Mutating a minibinder against ribosomal protein L11 methyltransferase

The target was the 50S ribosomal protein L11 methyltransferase from Xanthomonadaceae, possibly just one domain of it.

Target sequence: ERLGGGDVLDFGCGSGILALAALKLGAVYAVGVDNDPQALLASRENALRNRVAERLEVYLPAEAPVRRYPVVVANILASTLVALAERLAGYVAPGGRLALSGILRGEEEEVLRCYAVWLDVLGCEEEDGWIRIDGVRRC

Starting minibinder: MAKYEDLDDLDDSYIVIDVNGKRVYLDIDPKRARHELKAEEGVDEDDLKDLKARLNRALGVIFEKFAPEEDDD

Folding the sequences together gives this model.
């Protein structure tokens, strides 16, 4: 039975590359969430390819376990980040980290305002018209 | 001993994924907080660009959480 410590949640996991990187860097388990069943299949196949299949679980959003993680990454559209803010923040353990990406320049103010309810924001950086935001979950 | 130039020695920091039937490889160097993507010939440049961007956006947080701390804290 898993306790959730040392795990990473990759919300919008796609191929699973971020979850796999976390496992190679020392995460105990990784959970991938994506609303595309083909992304779940690709993530599982890539986990097998890299010999970490037993350390990765993948789910559709409605089926994801309600748990807290020390690290949550979410690479999804800004409108979805805003719509799911309470849920995504709820996945982050107190003192844990949340990294948000998939935000276009000009969308970051709404996302920052929304997540400031739960996060102490550490950074807001732009690259090629895309914004990433990361922060620490307040107790 | 544990260098990224030799595939036989890279199991802990080496990742292979499939992109439209072609292989893309990710080498990770946690000590330097760096990574490198290498792709089989014929991988779409836009797909590679997208993977690189995803890694740059989120991998730093993962390094910070899981990499050994030096003297910063």

Nothing here was measured in the lab: all structures and binding effects are computational predictions.

The first candidate, V16I/I17V/R54K, was predicted to have a neutral influence on binding. In the binder's first strand, I16 still lay against target R49 and kept the backbone hydrogen bond to target N50, while the shorter V17 still met target I17 and N46. Both swaps preserved the branched, nonpolar character that suits a strand. In the binder's helix, R54 had rested on target N75, whereas K54 formed a salt bridge with target D10, hydrogen-bonded to the backbone of G12 and C13, and touched L18. These new polar contacts brought no net gain, and the starting design remained the current lead.

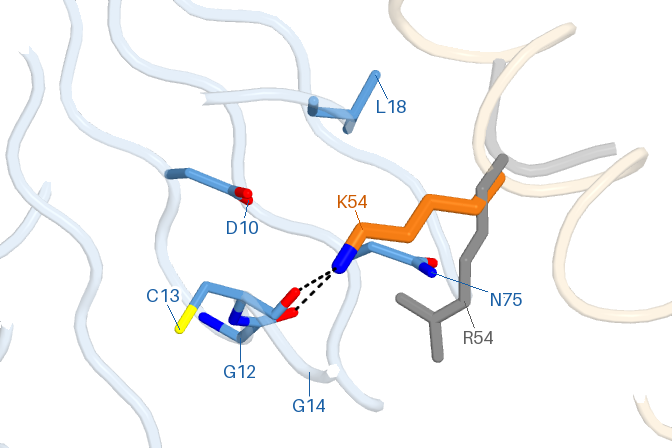
R54K beside target D10, G12, C13, L18 and N75, with the old side chain gray, the new one orange and target residues blue, as in all the close-ups. These views use one predicted model apiece and draw its polar contacts as dashes; only those that persist from model to model count as bonds in the text.

Next came I17T/F63V, which was predicted to hurt binding and was dropped. Binder I17 had sat against target I17 and N46, and binder F63, in the helix, against target L25. The mutant could not be placed on the target with confidence, leaving no new contacts to read. Threonine is shaped like valine but carries a hydroxyl, which may be unwelcome against a nonpolar neighbor, although the shrinkage at position 63 could also have contributed.

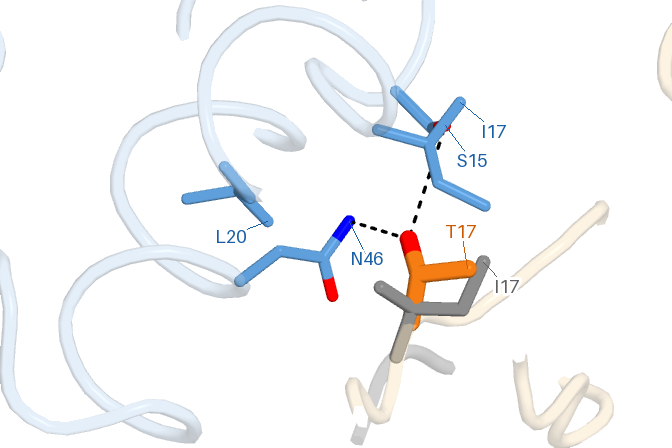
I17T with target S15, I17, L20 and N46.

I28E, compared with the current lead, was predicted to reduce affinity. From the binder's second strand, I28 had covered A21 and L25 on a target helix. With glutamate there, no reliable bound arrangement emerged. Burying a carboxylate against alanine and leucine strips away its water without offering a partner in return, which is the likely reason for the loss. Isoleucine stayed.

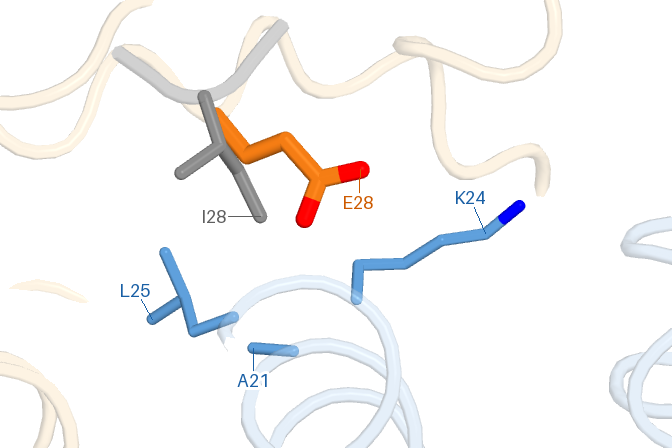
I28E with target A21, K24 and L25.

Following A58G, the binder was expected to bind more strongly, and this candidate became the current lead. The methyl group of A58, in the binder's helix, had pressed on target L18 and V73, which glycine only grazed. Nearby, binder R57 gained a hydrogen bond to target N75, while binder R54 lost its contact with that residue. Glycine usually costs a helix some stability, so the gain is instructive. One reading is that space was tight here, and removing the methyl let the helix settle more comfortably.

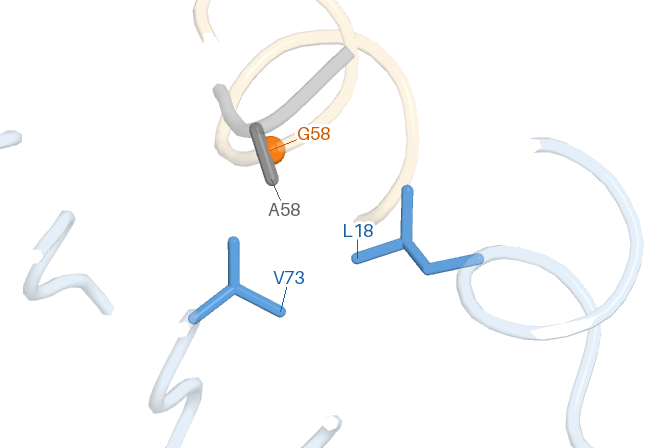
A58G with target L18 and V73.

Given L7Y/R23L/K65R, predicted binding stayed level. Binder L7, in a loop, had only brushed target R51, and tyrosine found no lasting partner. R23L, in the second strand, removed a positive charge close to target R49 but also most of the contact with it, while binder D18 gained a salt bridge to R49. In the helix, R65 lay on target V71 as lysine had, and neighboring F66 traded target V8 for G26. Relieving a repulsion did not guarantee a gain, and none of these mutations was kept.

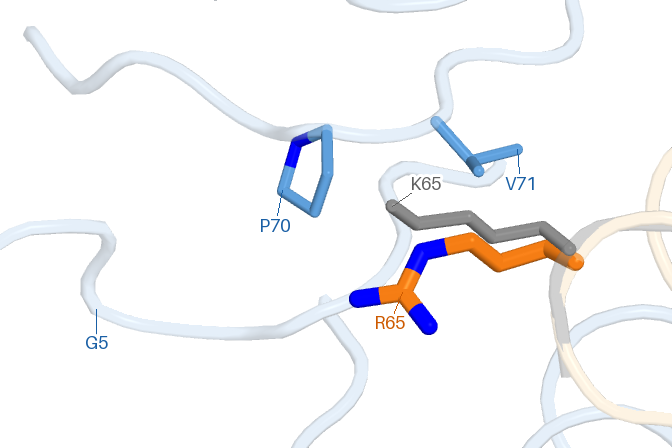
K65R with target G5, P70 and V71.

The F63L/F66Q variant was compared with the current lead, and its predicted binding was judged worse. Binder L63 still reached target L25, as phenylalanine had. The larger change was at the end of the binder's helix, where F66 had nestled among target D7, V8, A22, L25, A27 and V71. Glutamine merely skimmed L25, G26 and A27. A flexible amide is a poor substitute for an aromatic ring in a mostly nonpolar pocket, so F66Q is the likelier cause, though it was not tested alone. The pair was discarded.

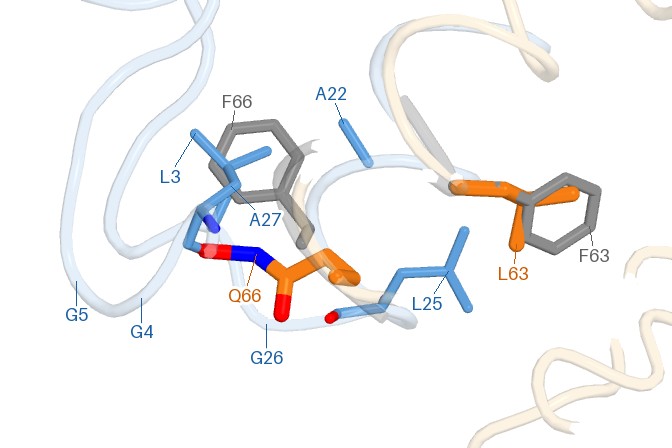
F66Q and F63L with target residues including A22, L25, G26 and A27.

A53H, in the binder's helix, neither favored nor disfavored predicted binding. Alanine had no consistent contact with the target, and the larger histidine only just reached target D128. Binder R54 also regained its contact with target N75. There seemed to be room for a ring at this edge of the interface but little reward for it, and the current lead was unchanged.

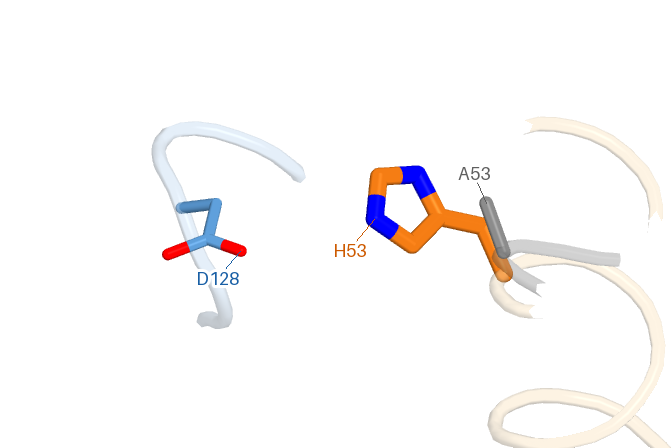
A53H with target D128.

Then came L7P, which did not change predicted binding. The faint contact between binder L7 and target R51 disappeared, and proline made no steady replacement. Proline restricts the backbone, so its tolerance suggests that binding asked little of this part of the loop. It was not adopted.

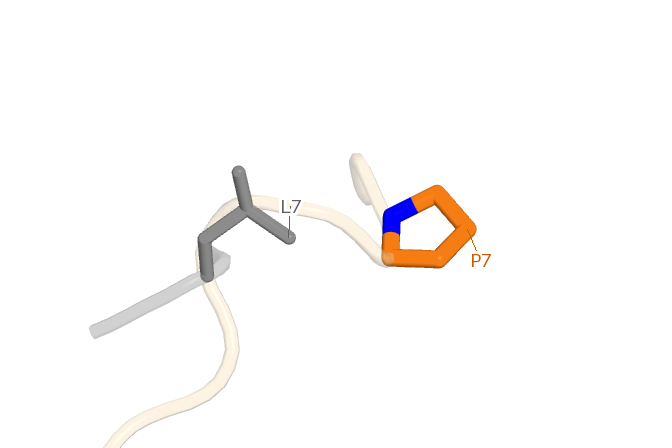
L7P, with the old binder laid onto the new pose and no target residue close enough to draw.

P30L was predicted to lower affinity relative to the current lead. Binder P30, in the loop after the second strand, had rested on target L25. Leucine touched both K24 and L25, while the hydrogen bond from binder R57 to target N75 was lost. The broader local contact does not explain the decline. Perhaps proline's rigidity helped shape the loop, and it was retained.

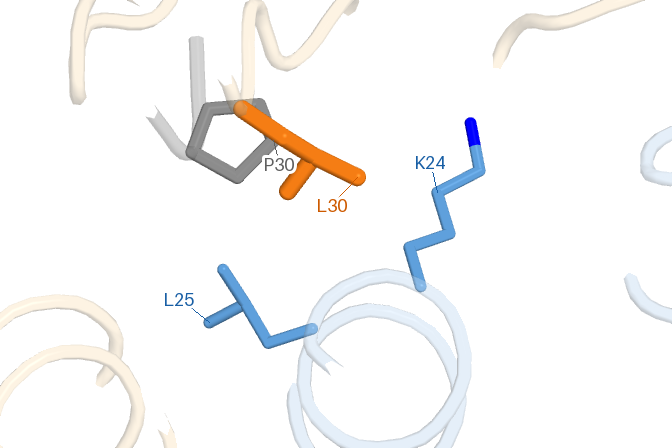
P30L with target K24 and L25, the old binder laid onto the new pose.

With L7M, the binder was expected to bind as strongly as before. Like tyrosine and proline, methionine gave up the light touch on target R51 and found nothing stable in its place. Very different side chains had now made little difference at this loop position, and the current lead kept leucine.

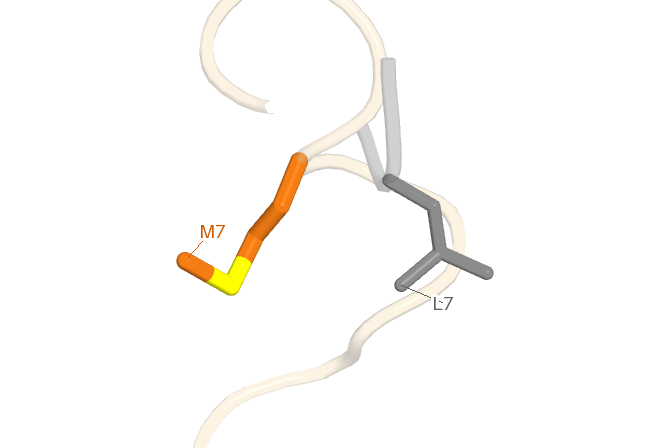
L7M, with the old binder laid onto the new pose and no target residue within drawing range.

Predicted binding dropped with E64V. Binder E64, in the helix, had formed a salt bridge with R97 on a target strand, despite lying near the like-charged target D134. Valine hardly reached R97. New contacts from binder D18 to target R49 and from binder V61 to target D134 did not compensate. The salt bridge was apparently worth more than the repulsion cost, and valine's weak helix preference may have added to the loss. Glutamate stayed.

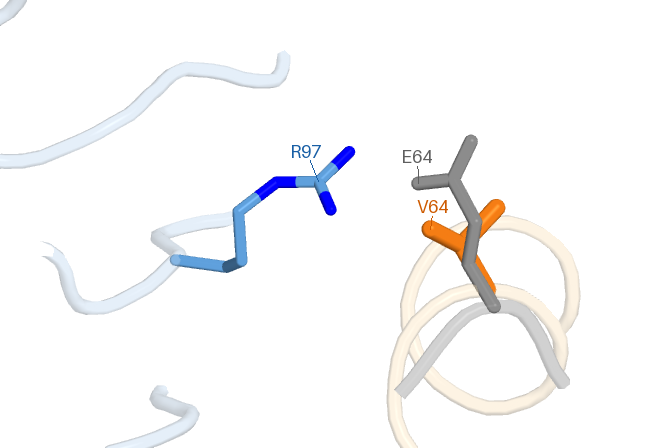
E64V with target R97.

The I15V/L51H/F66Y variant was set against the current lead, and its predicted binding was judged far worse. Binder I15, in the first strand, had covered target L20, A21 and K24; L51, in the helix, had met target I17; and F66 had filled its pocket. No trustworthy complex was obtained for the mutant. Histidine and the tyrosine hydroxyl both brought polar atoms to largely greasy sites, making them plausible causes, but their effects could not be separated. The candidate was set aside.

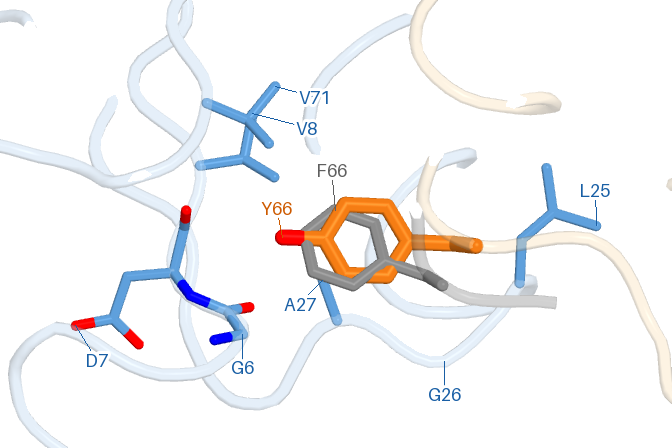
F66Y with target residues including V8, L25, A27 and V71.

L10M, in the binder's early loop, had a neutral influence on predicted binding. Neither leucine nor methionine stayed in contact with the target, so this exchange of similar nonpolar side chains had little to act on. It was not carried forward.

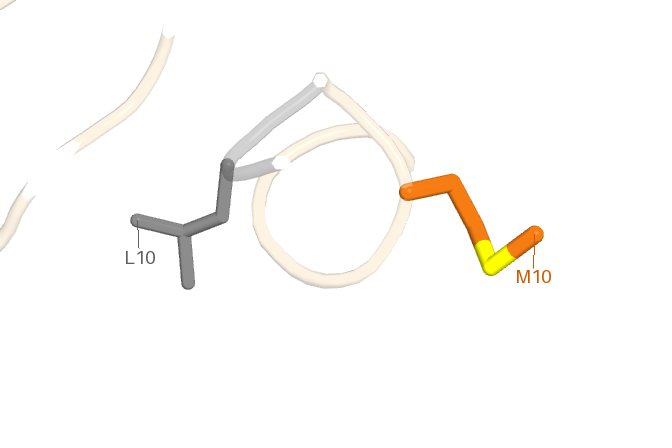
L10M, with the old binder laid onto the new pose and no target residue near enough to show.

Next was D12S, which left predicted binding unchanged. In the same binder loop, aspartate and serine both only brushed target K24. An acid near a lysine might look useful, but such a glancing contact probably contributed little. The current lead kept aspartate.

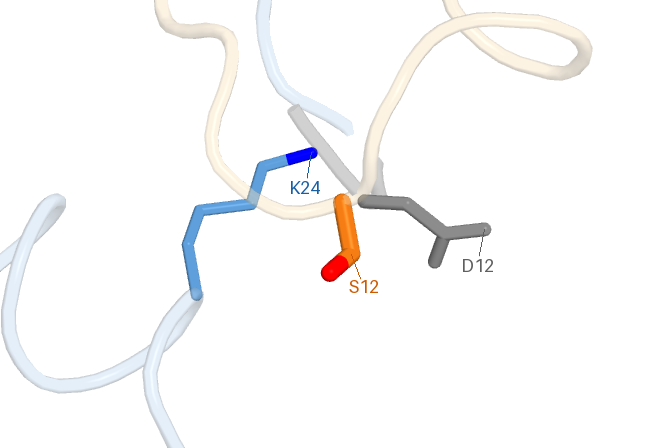
D12S with target K24.

L55F, compared with the current lead, was predicted to weaken affinity. Both side chains reached target I17 from the binder's helix. With the ring in place, however, binder R57 lost its contact with target S101 and binder L59 lost target L18, although binder D18 gained a salt bridge and packing with target R49. The extra bulk may have nudged the helix out of position, which would echo the preference for less bulk at position 58. Leucine was retained.

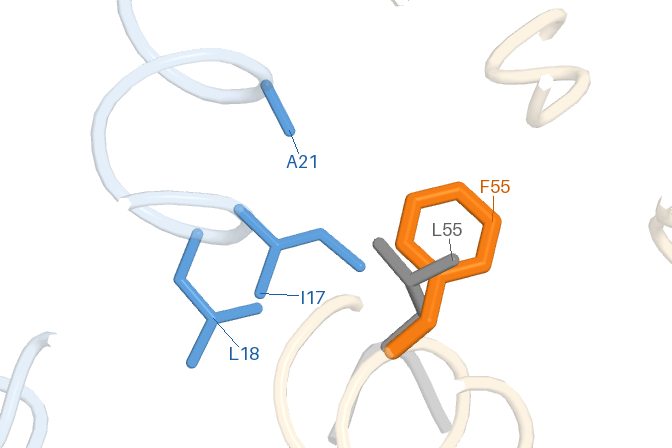
L55F with target I17, L18 and A21.

Following I15V/R57Q, the binder was expected to bind more strongly, and both mutations entered the current lead. Binder V15 kept target L20 but, in this model, lost A21 and K24. In the helix, Q57 kept target S101 but gave up arginine's hydrogen bond to N75 and its contact with W130. Those losses do not explain an improvement. Removing a positive charge near target R132 may have helped, but neither mutation was tested alone. The result did show that valine could be accommodated at position 15, pointing further toward L51H or F66Y as the source of the earlier decline.

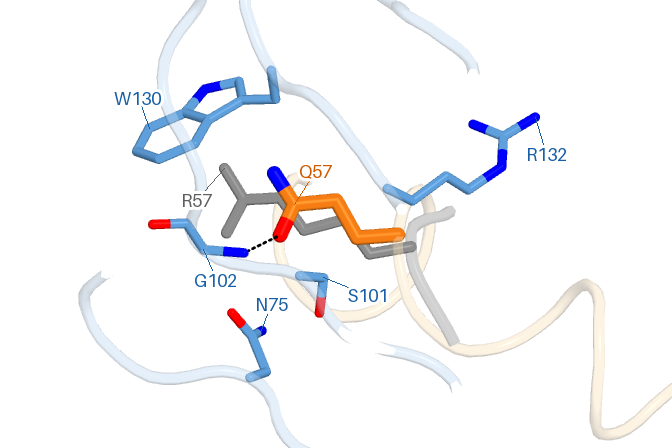
R57Q with target N75, S101, G102, W130 and R132.

Given R23E/L26F/V61E, predicted binding fell. In the binder's second strand, E23 turned the repulsion with target R49 into a salt bridge, and F26 met target I17 as leucine had. In the helix, V61 had lain on target V71 and R97, whereas glutamate moved to A99 and R132, close to the negative D134. The salt bridge from binder E64 to target R97 vanished, recalling E64V. Binder F66 also traded target G6 for L3, and binder I28 picked up target K24. The disturbance around position 61 may have outweighed the new charge pair, though the ring at 26 could share responsibility. None was kept.

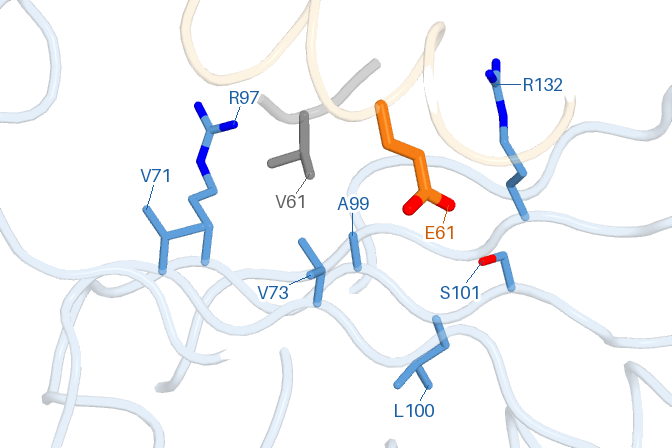
V61E with target residues including V71, R97, A99 and R132.

The D6Q/L7I/L26N variant was weighed against the current lead, and its predicted binding was judged far worse. Binder L26 had lain against target I17, but asparagine held no steady contact, and the binder shifted on the target. Its loop positions 6 and 7, previously near target R51, moved in: Q6 hydrogen-bonded to target R49, and I7 met target I17 and made backbone hydrogen bonds to N46 and N50. Binder K3 paired with target D36, and binder Y4 touched target G14 and S15. Meanwhile, binder V15 lost target L20, and binder V16 lost R49 and N50. Since position 7 had been so tolerant, losing the nonpolar L26 is a plausible trigger, though unproven. The new contacts came at the first strand's expense, and the candidate was dropped.

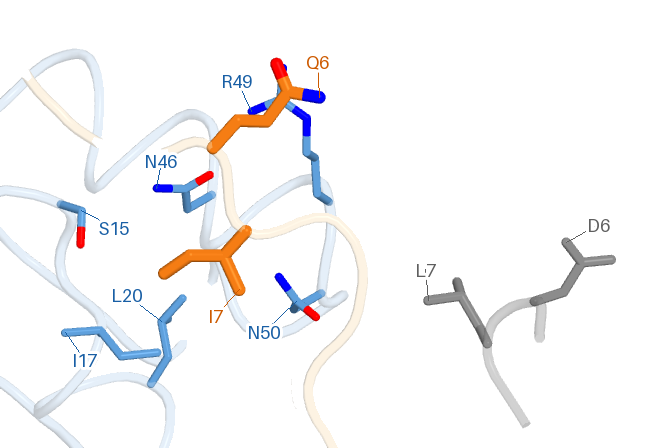
L7I and D6Q with target I17, N46, R49 and N50, the old binder laid onto the new pose.

Y14E/A53H/F63I was predicted to favor binding and became the current lead. In the binder's first strand, Y14 had only skimmed target K24 and N50, whereas E14 made a backbone hydrogen bond to K24. In the helix, H53 now lay against target W130, where alanine had touched nothing, and I63 retained just a trace of phenylalanine's contact with target L25. A53H had been neutral alone in an earlier background, so the gain may have come from its partners or from the changed surroundings, such as Q57 having vacated W130. No single mutation can be credited.

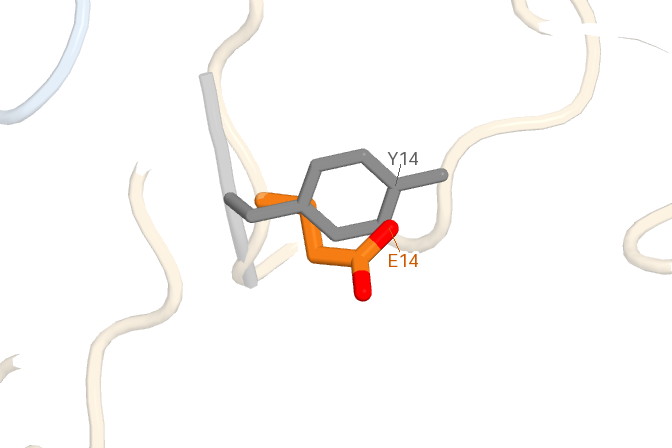
Y14E, with no target residue close enough to draw.

That candidate was the best overall. It carried Y14E/I15V/A53H/R57Q/A58G/F63I, had a confidently modelled interface, and was predicted to bind far better than the starting design.

Final minibinder: MAKYEDLDDLDDSEVVIDVNGKRVYLDIDPKRARHELKAEEGVDEDDLKDLKHRLNQGLGVIIEKFAPEEDDD

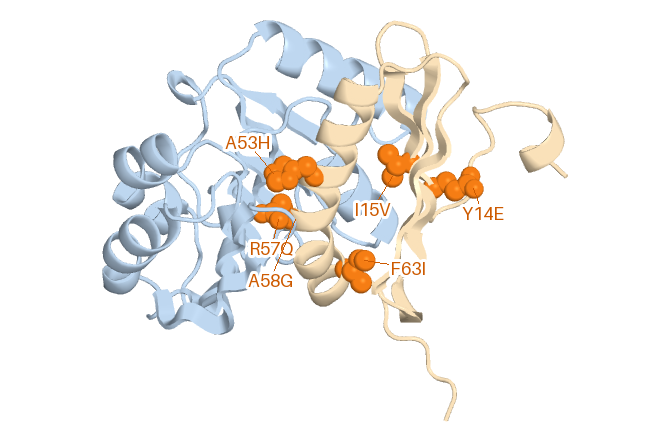
The final complex, with the target pale blue, the binder pale orange and side chains that differ from the start as orange spheres.

The predictions favor a binder that covers the target's nonpolar helix face, from I17 to L25, with well-fitted hydrophobic side chains. Binder positions 17, 26, 51 and 55 converged on target I17, while V15, I28, P30 and I62 covered the stretch from target L20 to L25. Branched aliphatic residues suited these sites, with proline preferred to leucine at 30. Phenylalanine at binder position 66 filled the pocket around target V8, A22, L25, A27 and V71, and glycine was favored over alanine at 58, opposite target L18 and V73.

Around that core, the models favor backbone hydrogen bonds from binder positions 14, 16 and 18 to target K24, N50 and N46, and a glutamate at 64 to pair with target R97. The best design also set glutamine at 57 against target S101 and histidine at 53 against target W130, though their separate contributions are uncertain. Binder positions 7, 10 and 12 offered little to gain. The predictions argue against a charge at 28, an aromatic ring at 55 and losing the acid at 64. More tentatively, because these came in combinations, they disfavor polar groups at 17, 26, 51 and 66, and an acid at 61 near target D134.